# Substitutions in a minibinder against a Kribbella VOC family protein

The target is a VOC family protein from Kribbella, possibly a single domain of it.

Target sequence: MEDPSKTTPRAASEDLGMGRIVHVEIVAEDHDRAAKFYREVFAWEVTPAPVPDGYLLAATGPGEGIDGAIMSSRYQSQPTIAWIEVDDLQATLEGARAAGGTPIGEIQDLPGVGRLSYLRDTEGVLVGLRQA

Starting binder sequence: QKKKKKKEKKKKKINKIMKKFVELFQEYFEVEEEIEENADEMSEEEYERKERRLEELAEEMRELFEKLEDLPLAFAYLAIAYNILKKKQ

Here is the predicted structure of the unmutated complex.
């Protein structure tokens, strides 16, 4: 017989929602050299964003999967940054703090796009968050 | 109290810049879509005017981006927002 305390429903039936990775940034000292590598090895379509300089949009292929970007290390020092889409950014940040993470900076509300923020997880890894 | 007021003034400046940037980016996207949707019917002169408008919008966005004090964070926010808007097409 299982322990009844282990079969008790969770106290909060509210779902923080699922978090899918929707964008990945690859940070490179020489972003053009990195773009050449990904085009040659993986057939990525890599094109510059209109701004800023040193941010390249990467279409990684049709079908399921995610697209990303290759960006200059002048903008970020962490080699890879995942962006996770969540249903409720404020609740996610509160939950992340309770779980030992650290919200970073302020929520940026971009009309027509969504809300954006960063956090560092328990290991100090920078993660981007988006709410549509 | 002095630090709190300085932080709030910086936040308001960044929000104003970001709001304007999103407006310019939305127009950029609309013009780009007009070119793509009307390529068969568009005269060479009309195409050139729209391409010039795209260049003007990109330059305005670049000038706004140069005013950001926390460039790595603001840059990343702008970059992911741009990518998401492009995918909604």
């Amino acid at each position: 017989m299982e322990d009844p305390s282990k079969t008790t429903p969770r106290a909060a039936s509210e779902d923080l929602g699922m978090g899918r990775i929707v964008h990945v940034e690859i940070v490179a000292e020489d972003h053009d050299r990195a773009a050449k590598f990904y085009r040659e090895v993986f057939a990525w379509e890599v094109t510059p964003a209109p701004v800023p300089d040193g941010y390249l949009l990467a279409a990684t292929g049709p079908g399921e999967g995610i697209d990303g970007a290759i960006m200059s290390s002048r903008y970020q020092s962490q080699p890879t940054i995942a962006w996770i889409e969540v249903d409720d950014l404020q609740a996610t940040l509160e939950g992340a703090r309770a779980a030992g993470g650290t919200p970073i900076g302020e929520i940026q509300d971009l009309p027509g796009v969504g809300r954006l923020s960063y956090l560092r997880d328990t290991e100090g890894v920078l993660v981007g968050l988006r709410q549509a | 109290q002095k630090k709190k007021k300085k932080k709030e003034k910086k936040k308001k400046k960044i929000n104003k810049i970001m709001k304007k940037f999103v407006e310019l980016f939305q127009e950029y996207f609309e013009v780009e879509e007009e070119i793509e949707e009307n390529a068969d019917e568009m005269s060479e002169e009309e195409y050139e005017r729209k391409e010039r408008r795209l260049e003007e919008l990109a330059e305005e966005m670049r000038e706004l981006f140069e005013k950001l004090e926390d460039l790595p964070l603001a840059f990343a926010y702008l970059a992911i927002a741009y990518n998401i808007l492009k995918k909604k097409q």

All structures and outcomes here are computed predictions, and none has been verified by experiment.

## Step 1: Y28H and L71F

With Y28H and L71F, the binder was predicted to form its complex less readily than the starting design. Y28, on the binder's first helix, had rested against the target's P50, while L71 on the third helix had no steady partner. The variant could not be placed on the target with confidence. Histidine may be a poorer cover for a proline ring than tyrosine, but either substitution could have been responsible, and both were dropped.

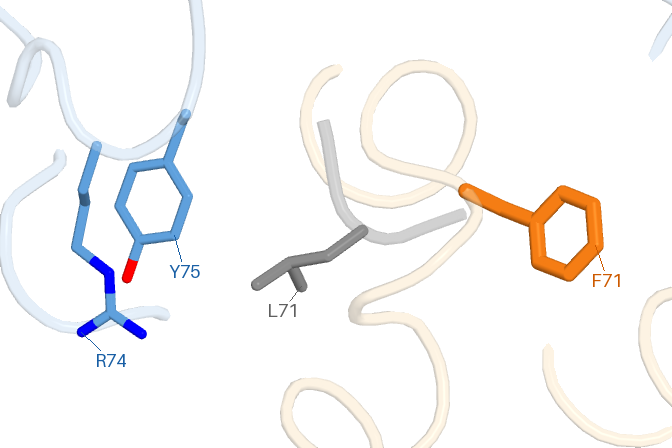
L71F near the target's R74 and Y75, with the variant laid onto the earlier pose, the old side chain in gray, the new one in orange and target residues in blue. Each close-up shows one of several predicted models, with close polar atoms joined by dashes; a bond that most other predictions lack is treated as absent in the text.

## Step 2: M61S and A79I

Against the target, the M61S and A79I variant performed worse in the model than the current lead, still the starting design. Position 61, on the second helix, kept touching the target's V51, and position 79, on the third, stayed against its Y55. However, the binder's F21 lost contact with V51. Serine offers little nonpolar surface, and isoleucine may be too bulky beside Y55, though the two effects could not be separated. Neither was kept.

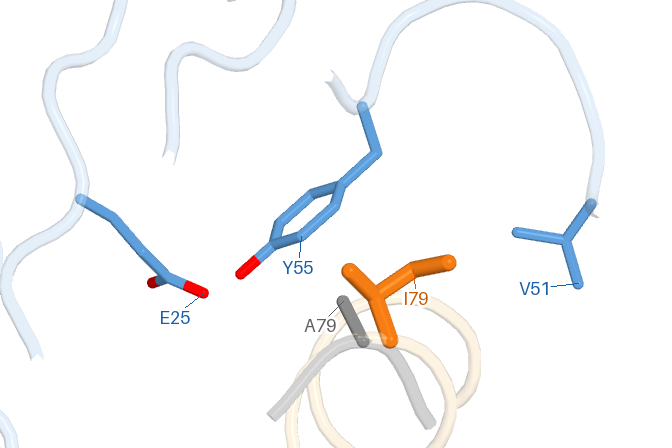
A79I beside the target's E25, V51 and Y55.

## Step 3: R62I

Following R62I, the binder was expected to hold the target less tightly. R62 on the second helix had lain against the target's V51, and with isoleucine no reliable binding arrangement emerged. Arginine's long, flexible stem can cover a nonpolar residue while its charge stays in water, which a short, branched side chain may have been unable to mimic. R62 stayed.

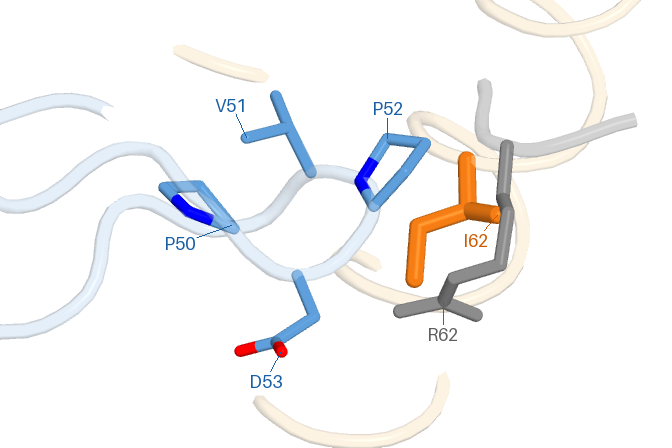
R62I beside the target's loop from P50 to D53.

## Step 4: L71E and Y77R

L71E and Y77R modified the third helix, and predicted affinity held about steady. Position 71 had no consistent contact before or after. Y77 had nestled among the target's W83, Q108, L116 and S117 and hydrogen-bonded to the backbone of E106. Arginine kept that bond and the Q108 contact, trading the rest for the target's Y118.

The binder also shifted: its N15 and M18 reached the target's Q108, and its F65 met Y75. These gains may have offset the losses, and the current lead was unchanged.

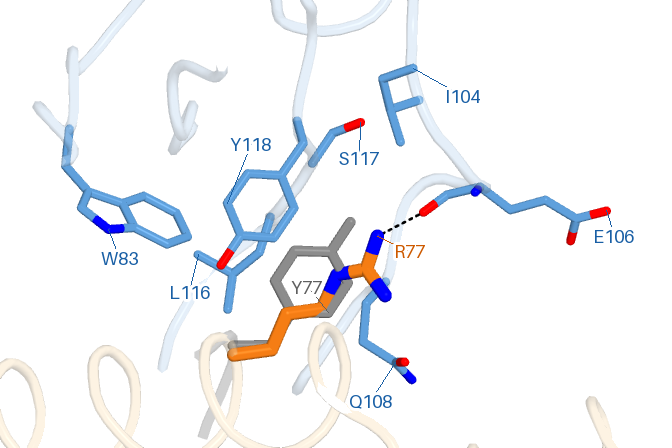
Y77R among the target's W83, E106, Q108, L116 and Y118.

## Step 5: N15K and F75P

Incorporating N15K and F75P did not appreciably alter predicted affinity. N15 on the first helix had only grazed the target's Q108, and lysine found no steady partner. Proline at 75, early in the third helix, still touched the target's P52 and Y75, as phenylalanine had. The binder's F25 and F65 gained contact with the target's V51, and F65 also with Y75, perhaps making up for the smaller ring. The pair was not carried forward.

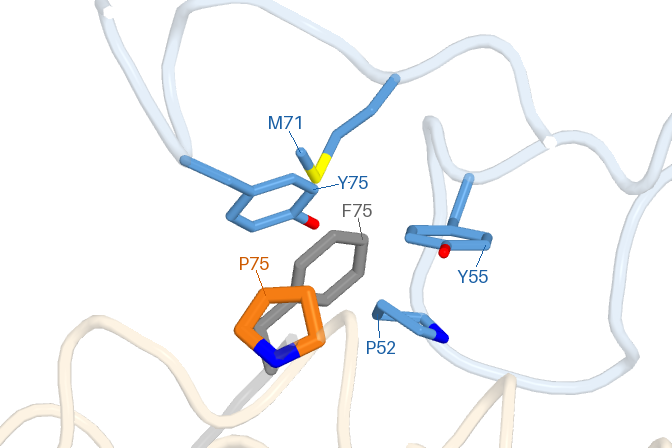
F75P near the target's P52, Y55, M71 and Y75.

## Step 6: P72S and K87I

Once the binder carried P72S and K87I, its complex was predicted to form less readily. P72, near the start of the third helix, had brushed the target's Y75, Q76 and Y118, while K87 at the far end lay against its D67. The model could not settle on a position for the variant. Losing a rigid proline or putting a hydrophobic group beside an aspartate could each have hurt, and both substitutions were discarded.

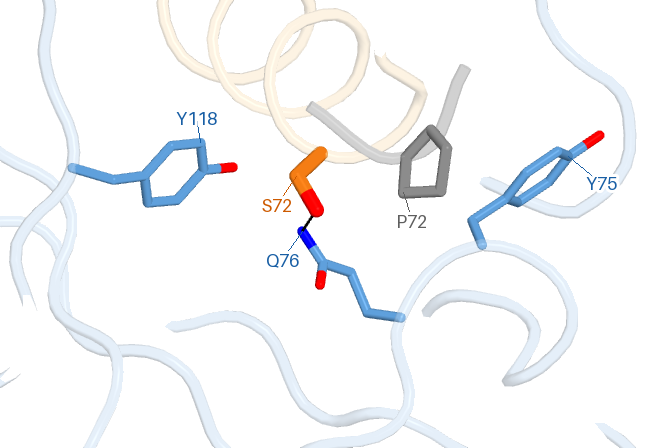
P72S near the target's Y75, Q76 and Y118.

## Step 7: A81S

The A81S variant performed on par with the current lead in the model. Alanine, midway along the third helix, had sat against the target's V113, and the more polar serine made only glancing contact. The binder shifted, bringing its L73 to the target's Q108 and its Y77 to L110, which may have compensated. Alanine was retained.

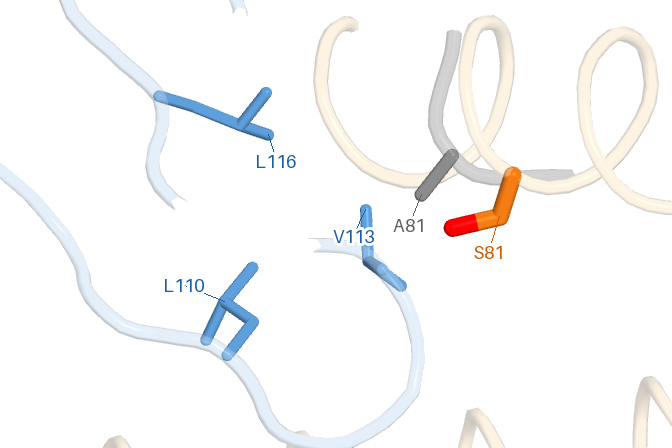
A81S near the target's L110, V113 and L116.

## Step 8: I80L

After I80L, the binder was expected to bind about as tightly as the current lead. I80 on the third helix had leaned on the target's H23 and W83, whereas leucine had no consistent partner. The contacts do not explain why that loss cost so little. I80 remained.

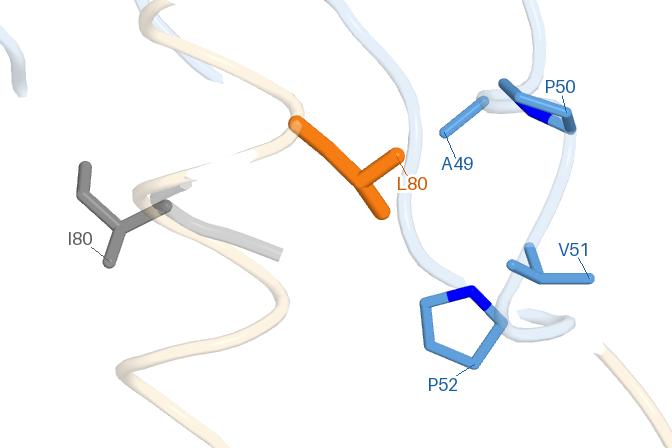
I80L with the target's A49, P50, V51 and P52, the old binder laid onto the new pose.

## Step 9: L73N and A79G

L73N and A79G altered the third helix, and predicted affinity rose. Asparagine kept leucine's contact with the target's Y118. A79 had pressed against the target's Y55, while glycine only skimmed P52, Y55 and L57. New contacts formed between the binder's F25, F75 and L78 and the target's V51, G54 and P52, respectively.

Glycine usually costs helix stability, but removing a methyl group may have let the neighbors settle closer to this target loop. Neither substitution was tested alone, and both entered the current lead.

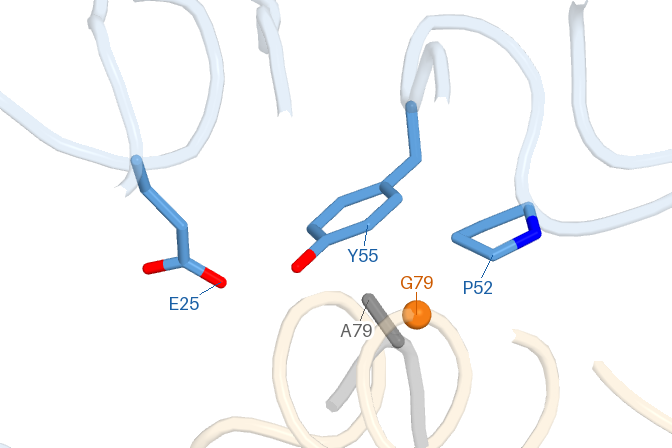
A79G beside the target's E25, P52 and Y55.

## Step 10: L78A and G79A

Introducing L78A and G79A sharply reduced predicted affinity. Shortening L78 removed its contact with the target's P52, and the restored alanine at 79 again met Y55. The binder's F75 lost the target's G54 and Y55, and its Y82 lost A49. This fitted the idea that the loop favors bulk at 78 and room at 79, without showing which mattered more. Both were rejected.

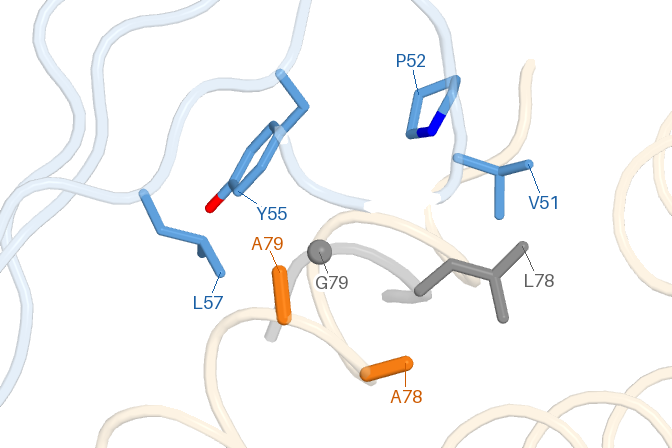
G79A and L78A beside the target's V51, P52, Y55 and L57.

## Step 11: M61L

With M61L, the complex was predicted to form less readily. Leucine touched the target's P50 and V51 just as methionine had. The binder even gained contacts, from V22 to the target's V113 and through a hydrogen bond from N83 to its H23. The contacts therefore do not account for the decline, although methionine's flexible, unbranched chain may fit here better than either leucine or serine. M61 stayed.

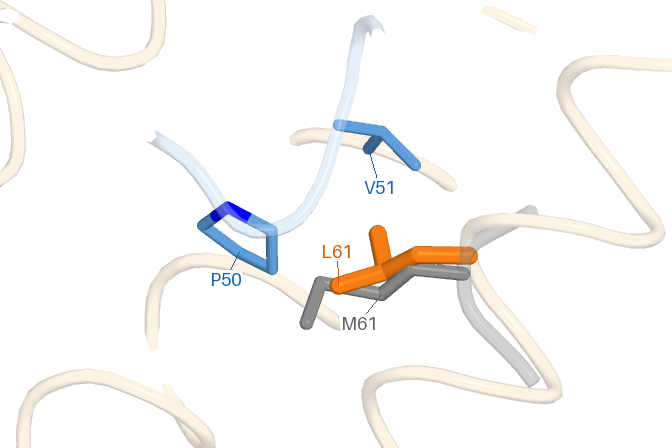
M61L beside the target's P50 and V51.

## Step 12: N15K

Against the target, the N15K variant was predicted to outperform the current lead. Neither residue at 15 made steady contact. The binder's V22 gained the target's L110, while its K19 lost P111 and its F21 and M61 lost V51, which does not explain the gain.

Lysine favors helices more than asparagine does and may have suited nearby acidic target residues such as D109. In step 5, F75P or the different background could have masked such a benefit. K15 joined the current lead.

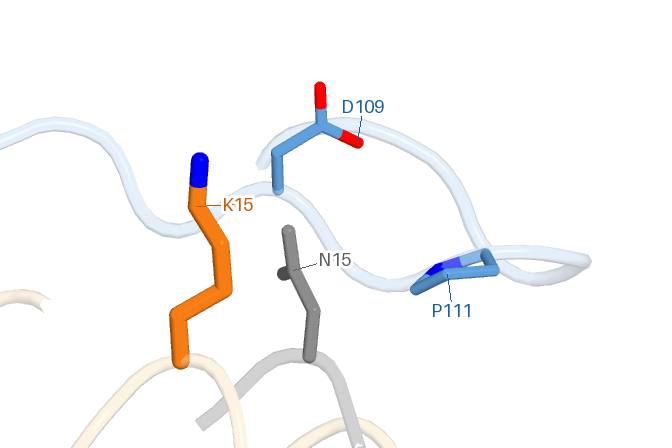
N15K near the target's D109 and P111.

## Step 13: K11H and Y82I

Following K11H and Y82I, the binder was expected to bind less tightly. K11 on the first helix had formed a salt bridge with the target's E106, which the shorter, mostly neutral histidine scarcely reached. On the third helix, isoleucine kept Y82's contacts with the target's A49 and L57 but missed P50.

The binder's G79 gained a backbone hydrogen bond to the target's Y55, but other contacts slipped, including those from N73 to the target's Y118 and from F75 to its G54. The lost charge, the lost ring or both may have been the cause, and neither substitution was kept.

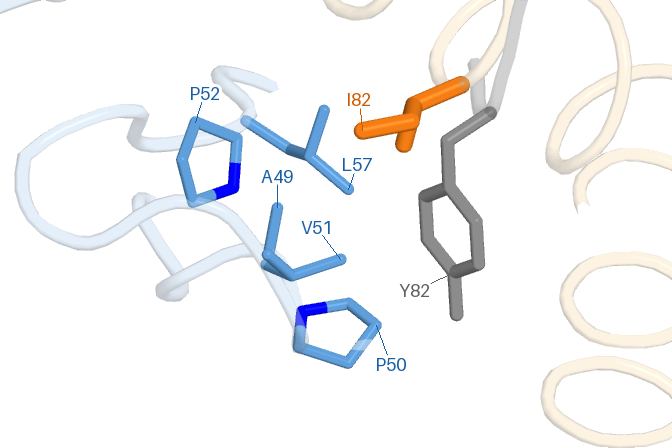
Y82I near the target's A49, P50, V51, P52 and L57.

## Step 14: A76G and Y77I

A76G and Y77I trimmed the third helix, and predicted affinity rose markedly. Like alanine, glycine at 76 lay just within reach of the target's E25, Y55, W83 and Y118. Isoleucine at 77 gave up tyrosine's contact with the target's W83 but kept Q108, L116 and Y118. The binder's L71 and P72 now rested on the target's Y75, and its M18 on Q108.

Smaller side chains may have let the helix seat more snugly against the target's strands. The credit belonged to the pair, which became part of the current lead.

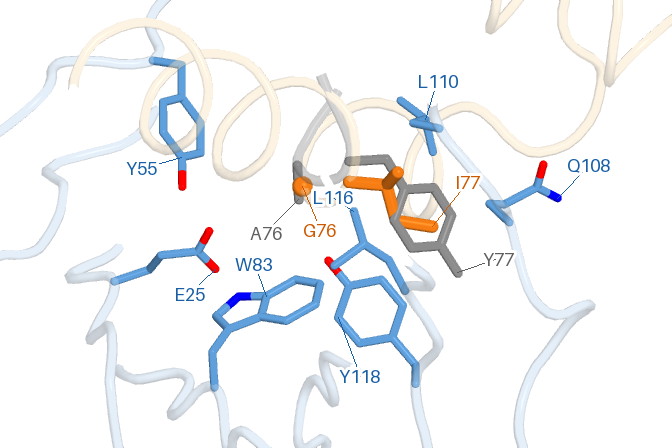
Y77I and A76G facing the target's Y55, W83, Q108, L116 and Y118.

## Step 15: I84Y and L85A

Incorporating I84Y and L85A lowered predicted affinity. Near the end of the third helix, I84 had touched the target's V113 and R130, and tyrosine kept only R130. L85 had covered the target's G112 and V113, whereas alanine hardly reached V113. The binder also lost K88's hydrogen bond to the target's G112 backbone and M18's contact with Q108. Both substitutions stripped nonpolar cover from V113, a plausible reason for the decline, and both were dropped.

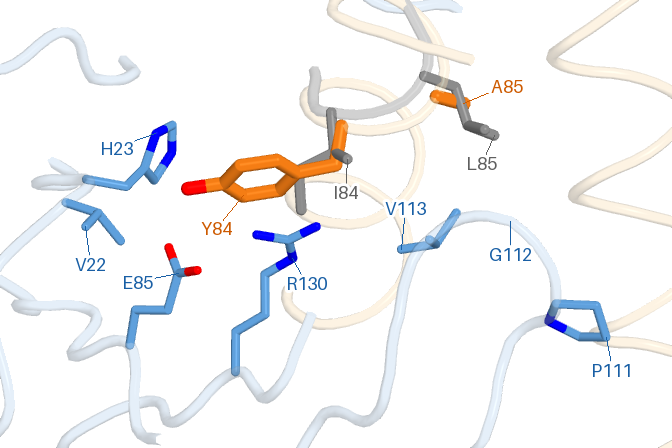
I84Y and L85A near the target's G112, V113 and R130.

## Step 16: A81S

With A81S on this newer background, the complex was predicted to form about as readily as before. Serine preserved alanine's contact with the target's V113, though the binder's P72 lost the target's Y75. As in step 7, either small residue seemed acceptable, and alanine stayed.

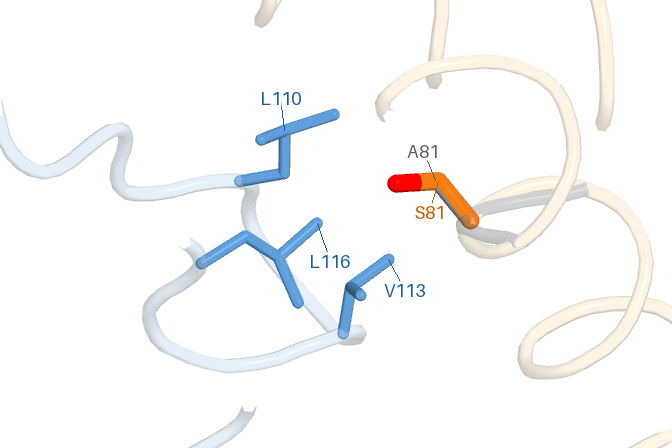
A81S near the target's L110, V113 and L116.

## The final design and what the target favors

The best design came from step 14 and carried N15K, L73N, A76G, Y77I and A79G. It was predicted to bind far better than the starting design, with a confidently modelled interface.

Final binder sequence: QKKKKKKEKKKKKIKKIMKKFVELFQEYFEVEEEIEENADEMSEEEYERKERRLEELAEEMRELFEKLEDLPNAFGILGIAYNILKKKQ

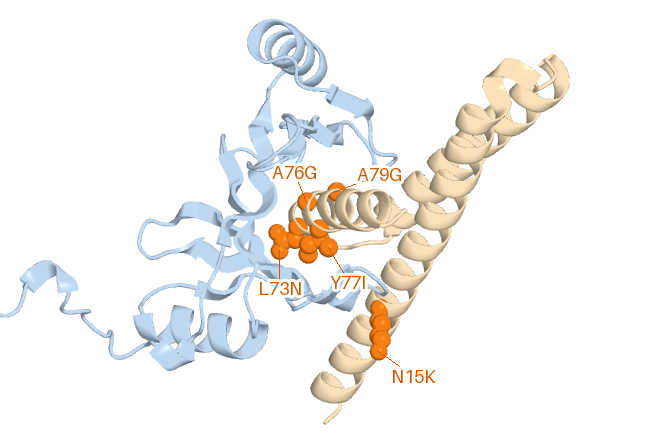
The final complex, with the target in pale blue, the binder in pale orange and side chains that differ from the start as orange spheres.

The predictions favor a binder whose third helix carries most of the interface, with minimal side chains at 76 and 79 and larger nonpolar ones around them. Both glycines arrived with other substitutions, so their individual value remains an inference. Binder I77 suits the target's Q108, L116 and Y118, with N73 alongside Y118 and I80 against H23, W83 and L116. The target's V113 appears to want a small residue at binder position 81 and aliphatic cover from I84 and L85.

Around the target's stretch from A49 to L57, the models favor rings and long side chains: the binder's F25, Y28, M61, R62, F65, F75, L78 and Y82, although proline was tolerated at 75 in one pairing. At the edges, they favor binder lysines at 11 and 87, paired with the target's E106 and D67, and another at 15 despite its lack of a steady partner.

The clearest things to avoid are leucine at 61 and isoleucine at 62, each predicted to weaken binding on its own. Paired substitutions also argue against adding bulk at 79, shrinking 78, 82 or 85, and giving up the lysines that face acidic target residues.